# A minibinder against RsbW, one side chain at a time

A tyrosine stood out from a helix of the clostridial serine/threonine-protein kinase RsbW, with hydrophobic side chains beside it and acidic ones beyond. This was the site covered by a 92-residue minibinder. All structures and outcomes described here were computed predictions, not laboratory measurements.

Target sequence: MNSNTVDLHIPGGESMRLVARLATVGYIASAGLTLDEAEDMKIAVAEALGAVGGERLHVQFSTADGAVEIAVVGDGKGRPREEVESEIARYVLRSLADEVEIEENGAGQIGSIRMKKRLSGGA

Starting binder: SSDEEAEAAAALIEEPQELLEELAEGAARPISPETAERLTYAILKSMRKVPGATKEQLFEIAQEYAELIVKVLPEEHREAFIERFFEKFGEV

Predicted structure:
Amino acid sequence: MNSNTVDLHIPGGESMRLVARLATVGYIASAGLTLDEAEDMKIAVAEALGAVGGERLHVQFSTADGAVEIAVVGDGKGRPREEVESEIARYVLRSLADEVEIEENGAGQIGSIRMKKRLSGGA
Amino acid sequence: SSDEEAEAAAALIEEPQELLEELAEGAARPISPETAERLTYAILKSMRKVPGATKEQLFEIAQEYAELIVKVLPEEHREAFIERFFEKFGEV
Repeated sequence: MNSNTVDLHIPGGESMRLVARLATVGYIASAGLTLDEAEDMKIAVAEALGAVGGERLHVQFSTADGAVEIAVVGDGKGRPREEVESEIARYVLRSLADEVEIEENGAGQIGSIRMKKRLSGGA
Repeated sequence: SSDEEAEAAAALIEEPQELLEELAEGAARPISPETAERLTYAILKSMRKVPGATKEQLFEIAQEYAELIVKVLPEEHREAFIERFFEKFGEV
């Protein structure tokens, strides 16, 4: 294996979103982020897990090209989120991740979020 | 200072203010305390990036945000939120 990629396929309920948050902590602990960068990503992923709708979620963790990338992808079968809550999520994600890509599905809800945090080169 | 950098950072801080004002005026659907905590973290992190701002100037902005967030929180979470918000601000 030449990349450190982990995939989770989980139901979209609250208990399984908690499992994904714990997996995030575990993955980040081995990824080489500083403590500050890790806290930023932990909070960003918690927000992303709340923002992506779906009856099933796919969460992918990877490390490549000097960055940690975390993606949350829903199956499009969830209820639409309130527009204001989605805008809060967008603000939080943009503030805490170095790169953020958000895609809406055909129902106008957030369908996927991809976040990158670059490893500090000067630490 | 007067740089475009300071104006851009201030604008980044202002974005959630408009959103919270709209929510507080019309909606009866509060945000969760978890959302409020994550928003607080992001706002305070952004404040650390504002070049040239004094702590007194940042405190005035922080008071406005705390008041707005309180308006959109369930009543039972408001006192705890205010306490934690300003504890976190003291670290800025």

The binder's first helix lay against target V84, E87, I88 and that tyrosine, Y91. A loop passed target E82, and the second helix spanned from I88, Y91 and V92 to the acidic D36, D40 and E47. Each candidate was made from the template, the best design so far, and compared with it. Substitutions always refer to the binder.

## The surface around target I88 and Y91

The L12F+L39I candidate was predicted to bind far less tightly than the template. Binder L39 had rested against target I88 and Y91, while L12 only grazed Y91. The candidate could not be placed reliably, leaving no new contacts to read. Isoleucine branches closer to the backbone than leucine and may have fitted poorly, but the added phenylalanine could also have been responsible.

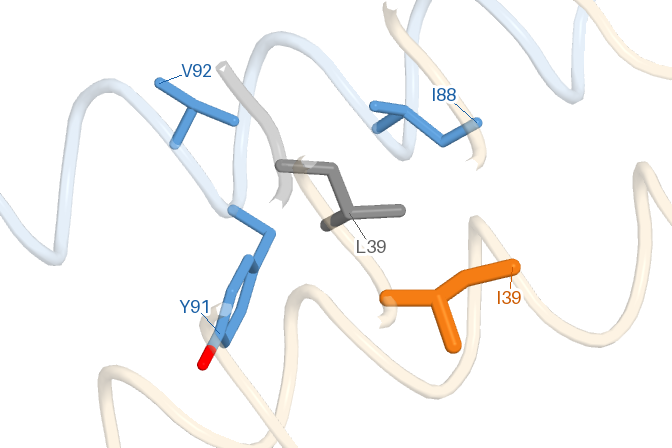
L39I overlaid on the template's pose, with the old side chain gray, the new one orange, and target I88, Y91 and V92 blue. Only one of the repeated predictions is pictured each time, with dashes for its possible hydrogen bonds; a bond that most other predictions lack is treated as absent in the text.

I13M+L19Q bound much less strongly in the prediction. Binder I13 had made no lasting contact, whereas L19 had covered target V84, E87 and I88. Glutamine brought a polar amide to a partly greasy patch, but with no dependable pose the loss could not be assigned to either substitution.

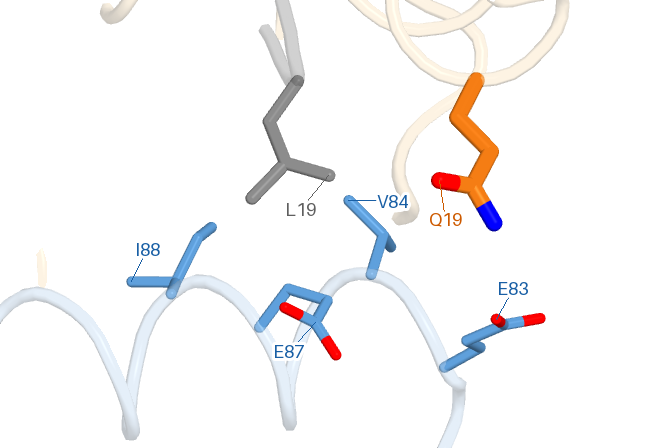
L19Q superimposed on the template's pose beside target E83, V84, E87 and I88.

For predicted binding, L12F+K45R was very harmful. Binder K45, on the second helix, had formed salt bridges with target D36 and D40, and no credible complex emerged after the change. Arginine preserved the charge, so the trouble presumably lay in its broader tip or in the larger ring at position 12, near target Y91.

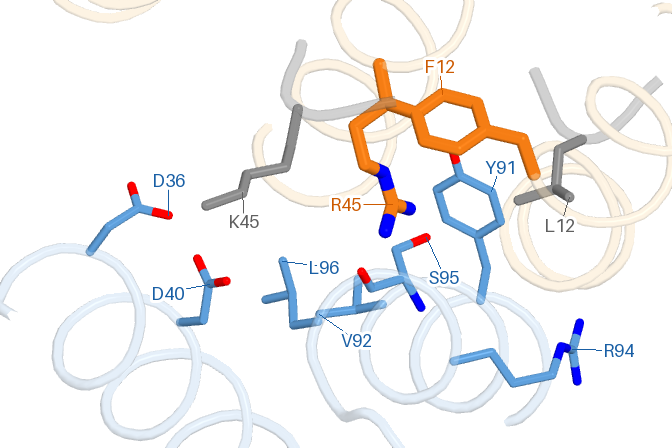
L12F+K45R laid onto the template's pose, with target residues including D36, D40 and Y91.

According to the prediction, P16F+Y41L bound far worse than the template. Binder P16 had sat against target Y91. Binder Y41 had lain across target E39, D40, I43 and L96, hydrogen bonding to D40. Tyrosine suits such a mixed surface because it offers both a ring and a hydroxyl. Leucine has neither, although the candidate's uncertain placement left that explanation open.

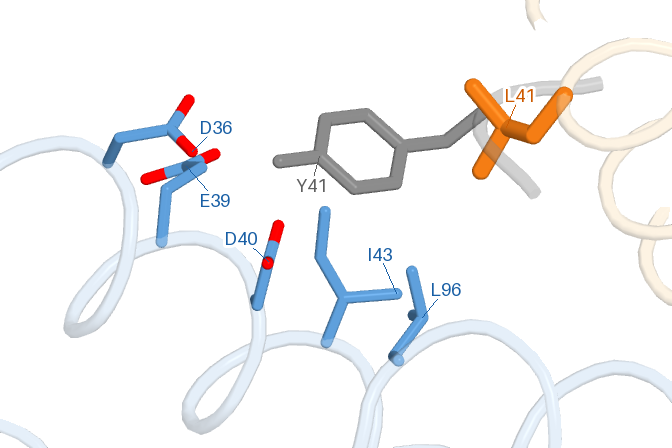
Y41L overlaid on the template's pose near target D36, E39, D40, I43 and L96.

P16V+A42G was modelled as binding much less tightly. Both original residues had touched target Y91, and A42 also met V92. No trustworthy pose remained. Glycine removed a packing methyl group and tends to loosen helices, either of which may have mattered alongside the loss of the proline ring.

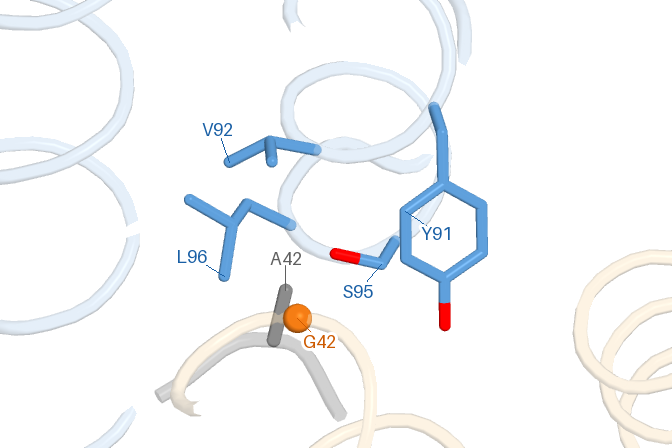
A42G beside target Y91, V92, S95 and L96.

## The second helix and the target's acidic patch

Computed binding was far weaker for T35W+K49Q. Binder T35 had nestled against target I88, while K49 merely brushed S95. Tryptophan may have been too large for the threonine's space, and glutamine removed a positive charge from a helix facing acidic residues. The model offered no settled pose to separate these ideas.

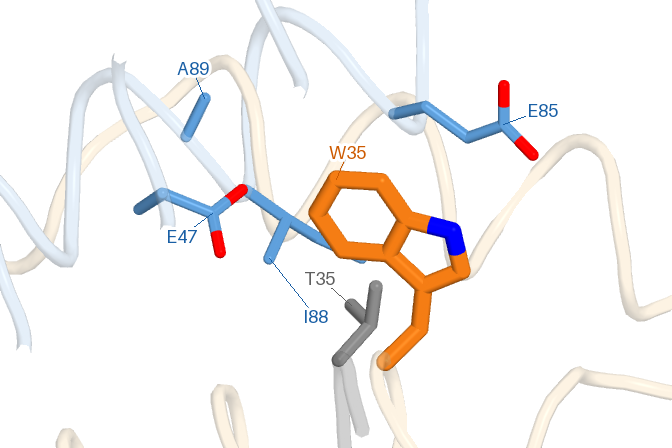
T35W laid onto the template's pose among target E47, E85, I88 and A89.

R38M+K45Y was severely damaging to predicted binding. Binder R38 had lain along target I43 and A46 and formed a salt bridge with E47, while K45 had paired with D36 and D40. Both replacements were neutral, and the candidate found no convincing position. Lost charge complementarity was a plausible cause.

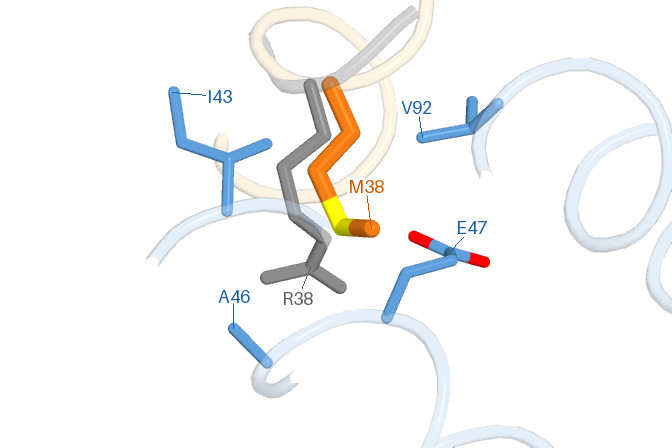
R38M superimposed on the template's pose with target I43, A46, E47 and V92.

The model had L12V+R38Q binding far worse than the template. Valine shortened a side chain that had scarcely reached target Y91. Glutamine could still donate hydrogen bonds, but it lacked the charge and reach that arginine had offered target E47. Its actual contacts could not be established.

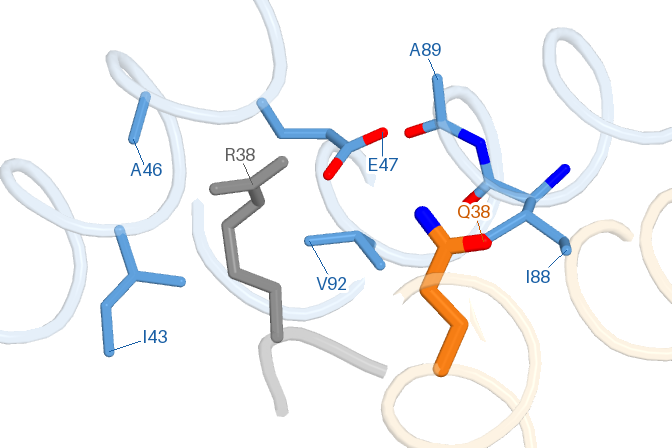
R38Q overlaid on the template's pose, with target residues including I43, A46 and E47.

L19K+Y41M was expected to bind far less tightly. Binder K19 traded leucine's packing against target V84, E87 and I88 for a salt bridge with E87. M41 still touched target I43 and L96 but gave up E39 and D40, including the hydrogen bond. Elsewhere, binder R38 left target I43 and A46, and K45 lost its bridge to D36, suggesting that the disturbance spread along the second helix.

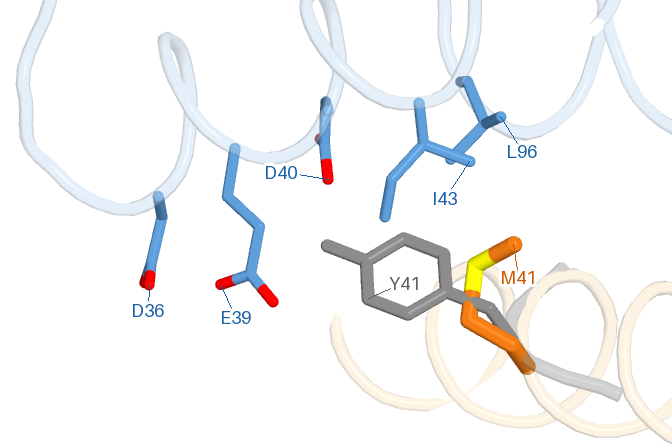
Y41M facing target D36, E39, D40, I43 and L96.

## Between target Y91 and E47

E15Q+I43H bound less strongly than the template in the calculation. Binder E15 had leaned on target Y91 and formed a salt bridge with R94, whereas Q15 only skimmed R94. Binder position 43 went from a faint contact with Y91 to a hydrogen bond, while R38 lost its packing against the target's own I43 and A46. The new hydrogen bond apparently did not make up for the other changes.

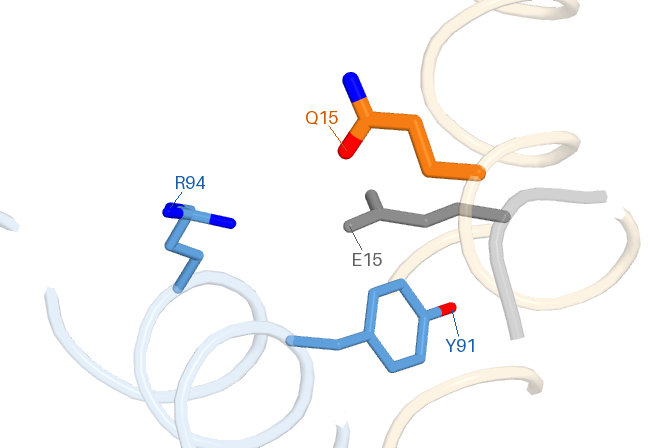
E15Q next to target Y91 and R94.

For modelled binding, I13E+R38Q was highly detrimental. Binder I13 had no steady partner on the target, and the new complex was too uncertain to interpret. R38Q had now fared badly with different companions, pointing toward the lost bridge to target E47, although glutamate at position 13 might also have unsettled the binder itself.

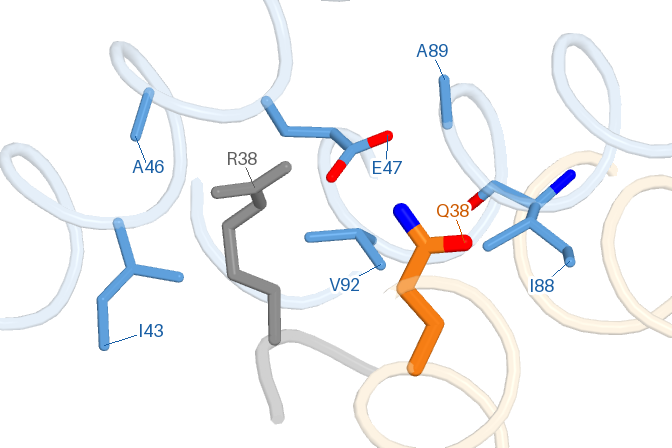
R38Q laid onto the template's pose near target I43, A46, E47, I88, A89 and V92.

According to the prediction, R38K+L39W bound much worse. No reliable pose replaced the old contacts. Lysine retained the charge facing target E47, but not arginine's length or flat hydrogen-bonding tip. Tryptophan, meanwhile, may have crowded target I88 and Y91, so the pair did not reveal whether lysine alone would have served.

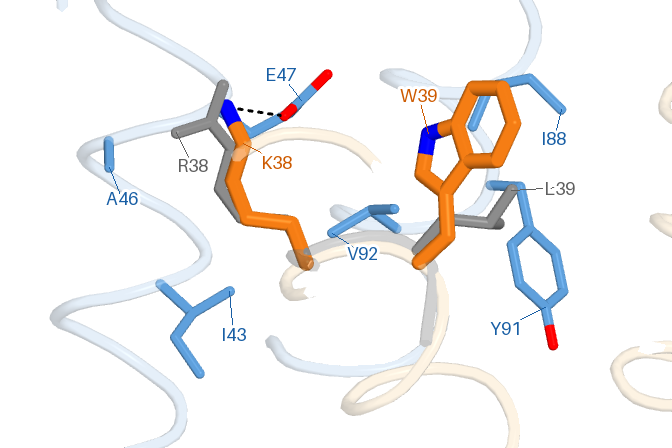
R38K+L39W with target I43, A46, E47, I88, Y91 and V92.

The E14R+I43V candidate was predicted to bind more tightly and became the template. Binder position 14 had no steady contact before or after, and V43 touched target Y91 as lightly as isoleucine had. Binder K45 even lost its bridge to target D36. The contacts did not explain the gain, though a less negative binder might have suited this acidic site.

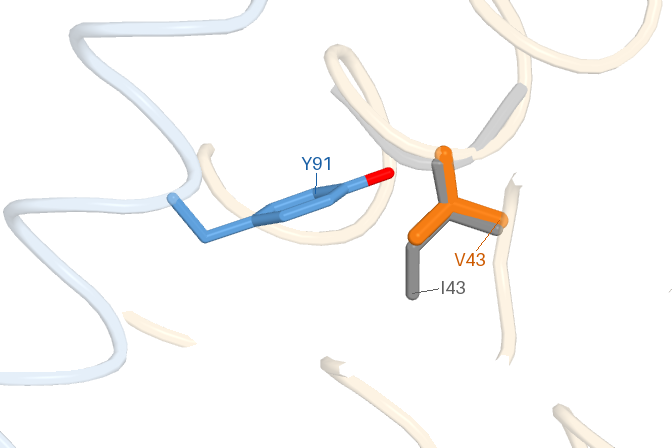
I43V alongside target Y91.

Modelled binding of L12W+R38E was far weaker than that of the new template. Binder R38 had held target I43, A46 and E47 despite lying near the target's positive R21. Glutamate would be expected to repel E47, and tryptophan added bulk near target Y91. Neither effect could be checked, because the placement was unreliable.

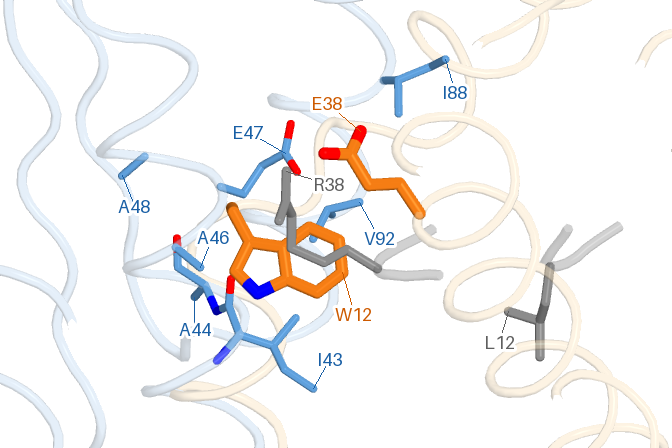
L12W+R38E overlaid on the template's pose, with target residues including I43, A46, E47 and I88.

For predicted binding, E15H+L23V was beneficial, and both substitutions joined the template. Binder E15 had touched target Y91 and bridged to R94, but it also sat near the like-charged E87. H15 kept only a glancing contact with E87, while V23 preserved leucine's contact with target V84. Binder A28 and I31 gained packing against V84 and I88, respectively, and K45 recovered its bridge to D36. Relief of repulsion, a closer approach of the loop, or both may have helped.

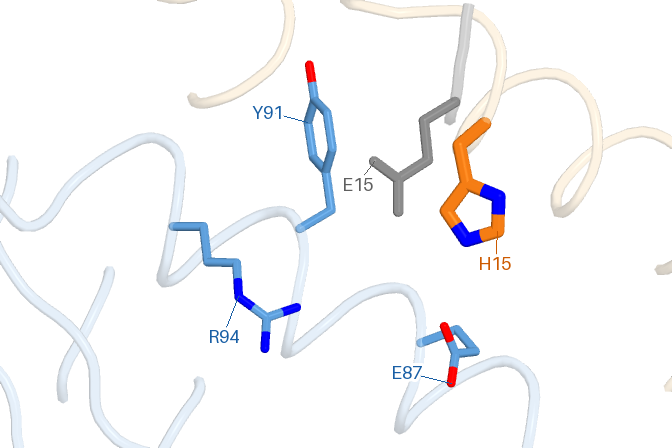
E15H among target E87, Y91 and R94.

## The binder's loop and its flanking helices

The prediction had R38T+L39V binding far worse than the updated template. Binder T38 touched target I43 and V92, but arginine's contact with A46 and bridge to E47 were gone. V39 reached only I88, where leucine had also met Y91 and V92. The shorter side chains seemed unable to span the site, and removing arginine's proximity to the positive target R81 did not compensate.

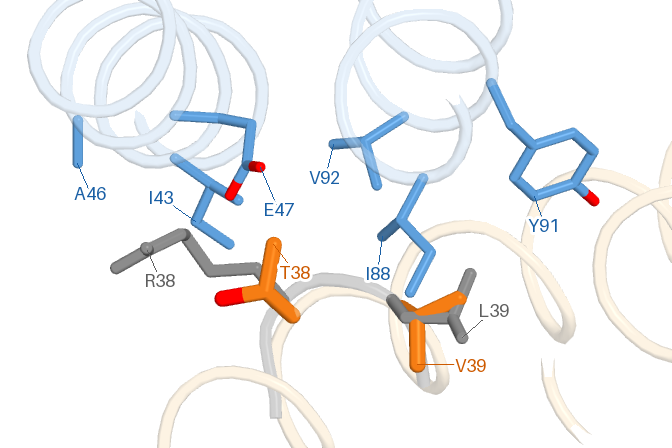
R38T+L39V opposite target I43, A46, E47, I88, Y91 and V92.

S32D+Y41M was computed to bind much less tightly. In the binder's loop, D32 grazed target E85 as serine had, now placing acid near acid. M41 held none of tyrosine's contacts with target E39, D40, I43 and L96. The binder shifted, separating L19 from target I88, A28 from V84 and R29 from E82. Together with the earlier replacements of Y41, this suggested that the tyrosine helped fix the pose.

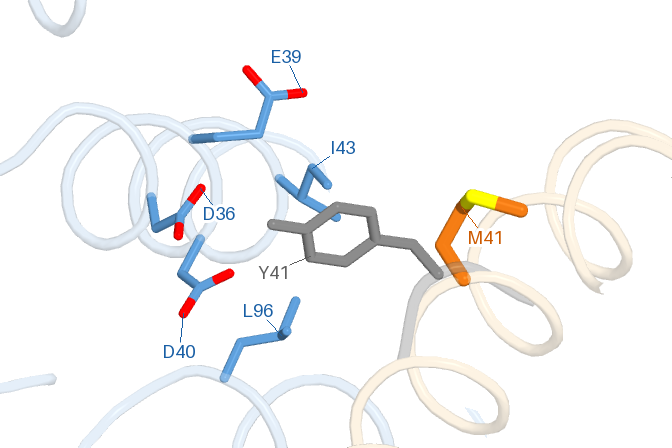
Y41M shown with target D36, E39, D40, I43 and L96.

L19K+R29P was predicted to bind about as strongly as the template and was not carried forward. Binder K19 stayed against target E87 but lost I88, and P29 touched E82 as arginine had. Binder I31 and T35 gained contact with target E85, and R48 formed a salt bridge with D36, perhaps offsetting the loss. Leucine at position 19 was thus dispensable in this setting, which cast more suspicion on Y41M in the earlier L19K+Y41M pair.

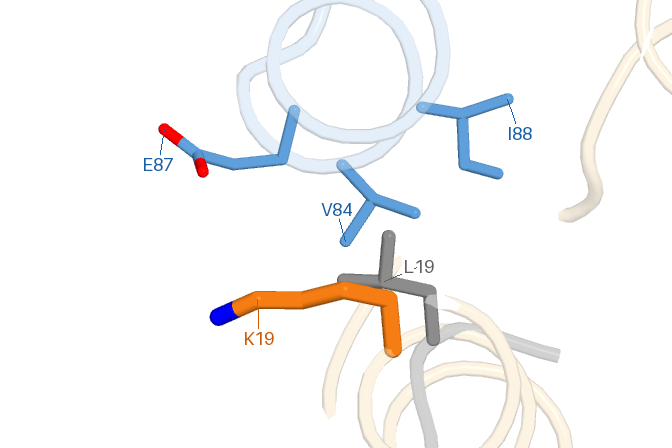
L19K near target V84, E87 and I88.

For computed binding, P16S+S46R was very harmful. Binder S16 still lay against target Y91. R46, however, exchanged serine's hydrogen bond to Y91 for one to the backbone of target R94 and a contact with S95, while binder A28 parted from V84. A short hydroxyl side chain may have suited Y91 better, though removing the rigid proline could also have contributed.

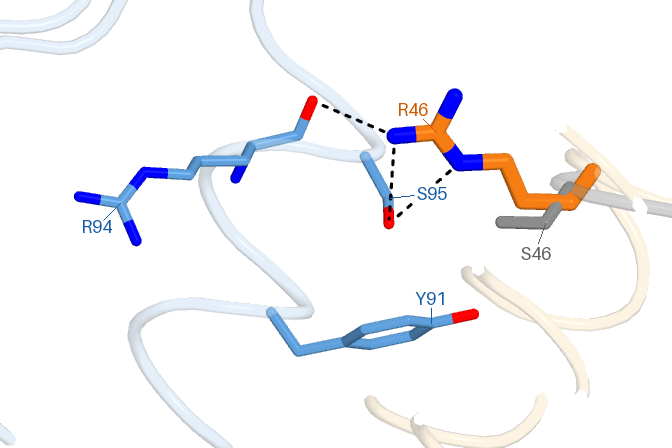
S46R beside target Y91, R94 and S95.

## The interface as a whole

The best design carried E14R+E15H+L23V+I43V. It was predicted to bind far better than the starting binder, and its interface was modelled with confidence.

Final binder: SSDEEAEAAAALIRHPQELLEEVAEGAARPISPETAERLTYAVLKSMRKVPGATKEQLFEIAQEYAELIVKVLPEEHREAFIERFFEKFGEV

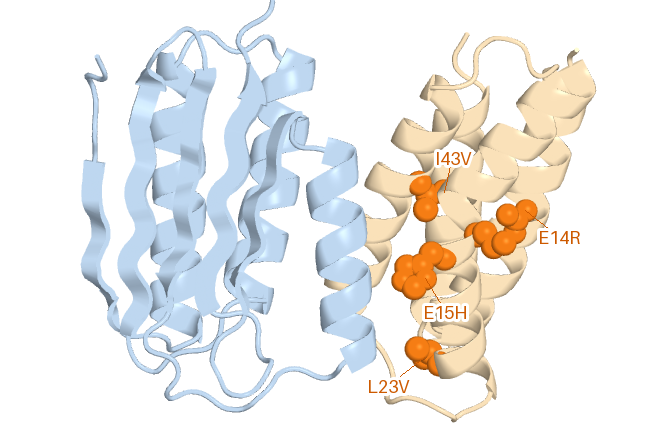
The final complex, with the target pale blue, the binder pale orange, and the side chains that differ from the start as orange spheres.

The predictions favored a second helix that matched both the target's charges and its hydrophobic surface. That meant arginine at binder position 38 for target E47, I43 and A46, tyrosine at 41 to cover I43 and L96 while hydrogen bonding to D40, and lysine at 45 for D36 and D40. Around target Y91, they favored modest nonpolar side chains at binder P16, L39, A42 and V43, with hydrogen bonds from S46 and the backbone of L12. Binder V23, A28, I31 and T35 covered target V84 and I88.

The first helix had more latitude, and the improved designs shed its acidic residues at positions 14 and 15. Candidates that replaced R38 or Y41, reshaped L39, stripped A42 to glycine, or put large side chains at 35 or 46 were all strongly disfavored. Because substitutions came in pairs, each single-position preference remained an inference. Overall, the predictions favored preserving the second helix's main contacts while adjusting charge and size around them.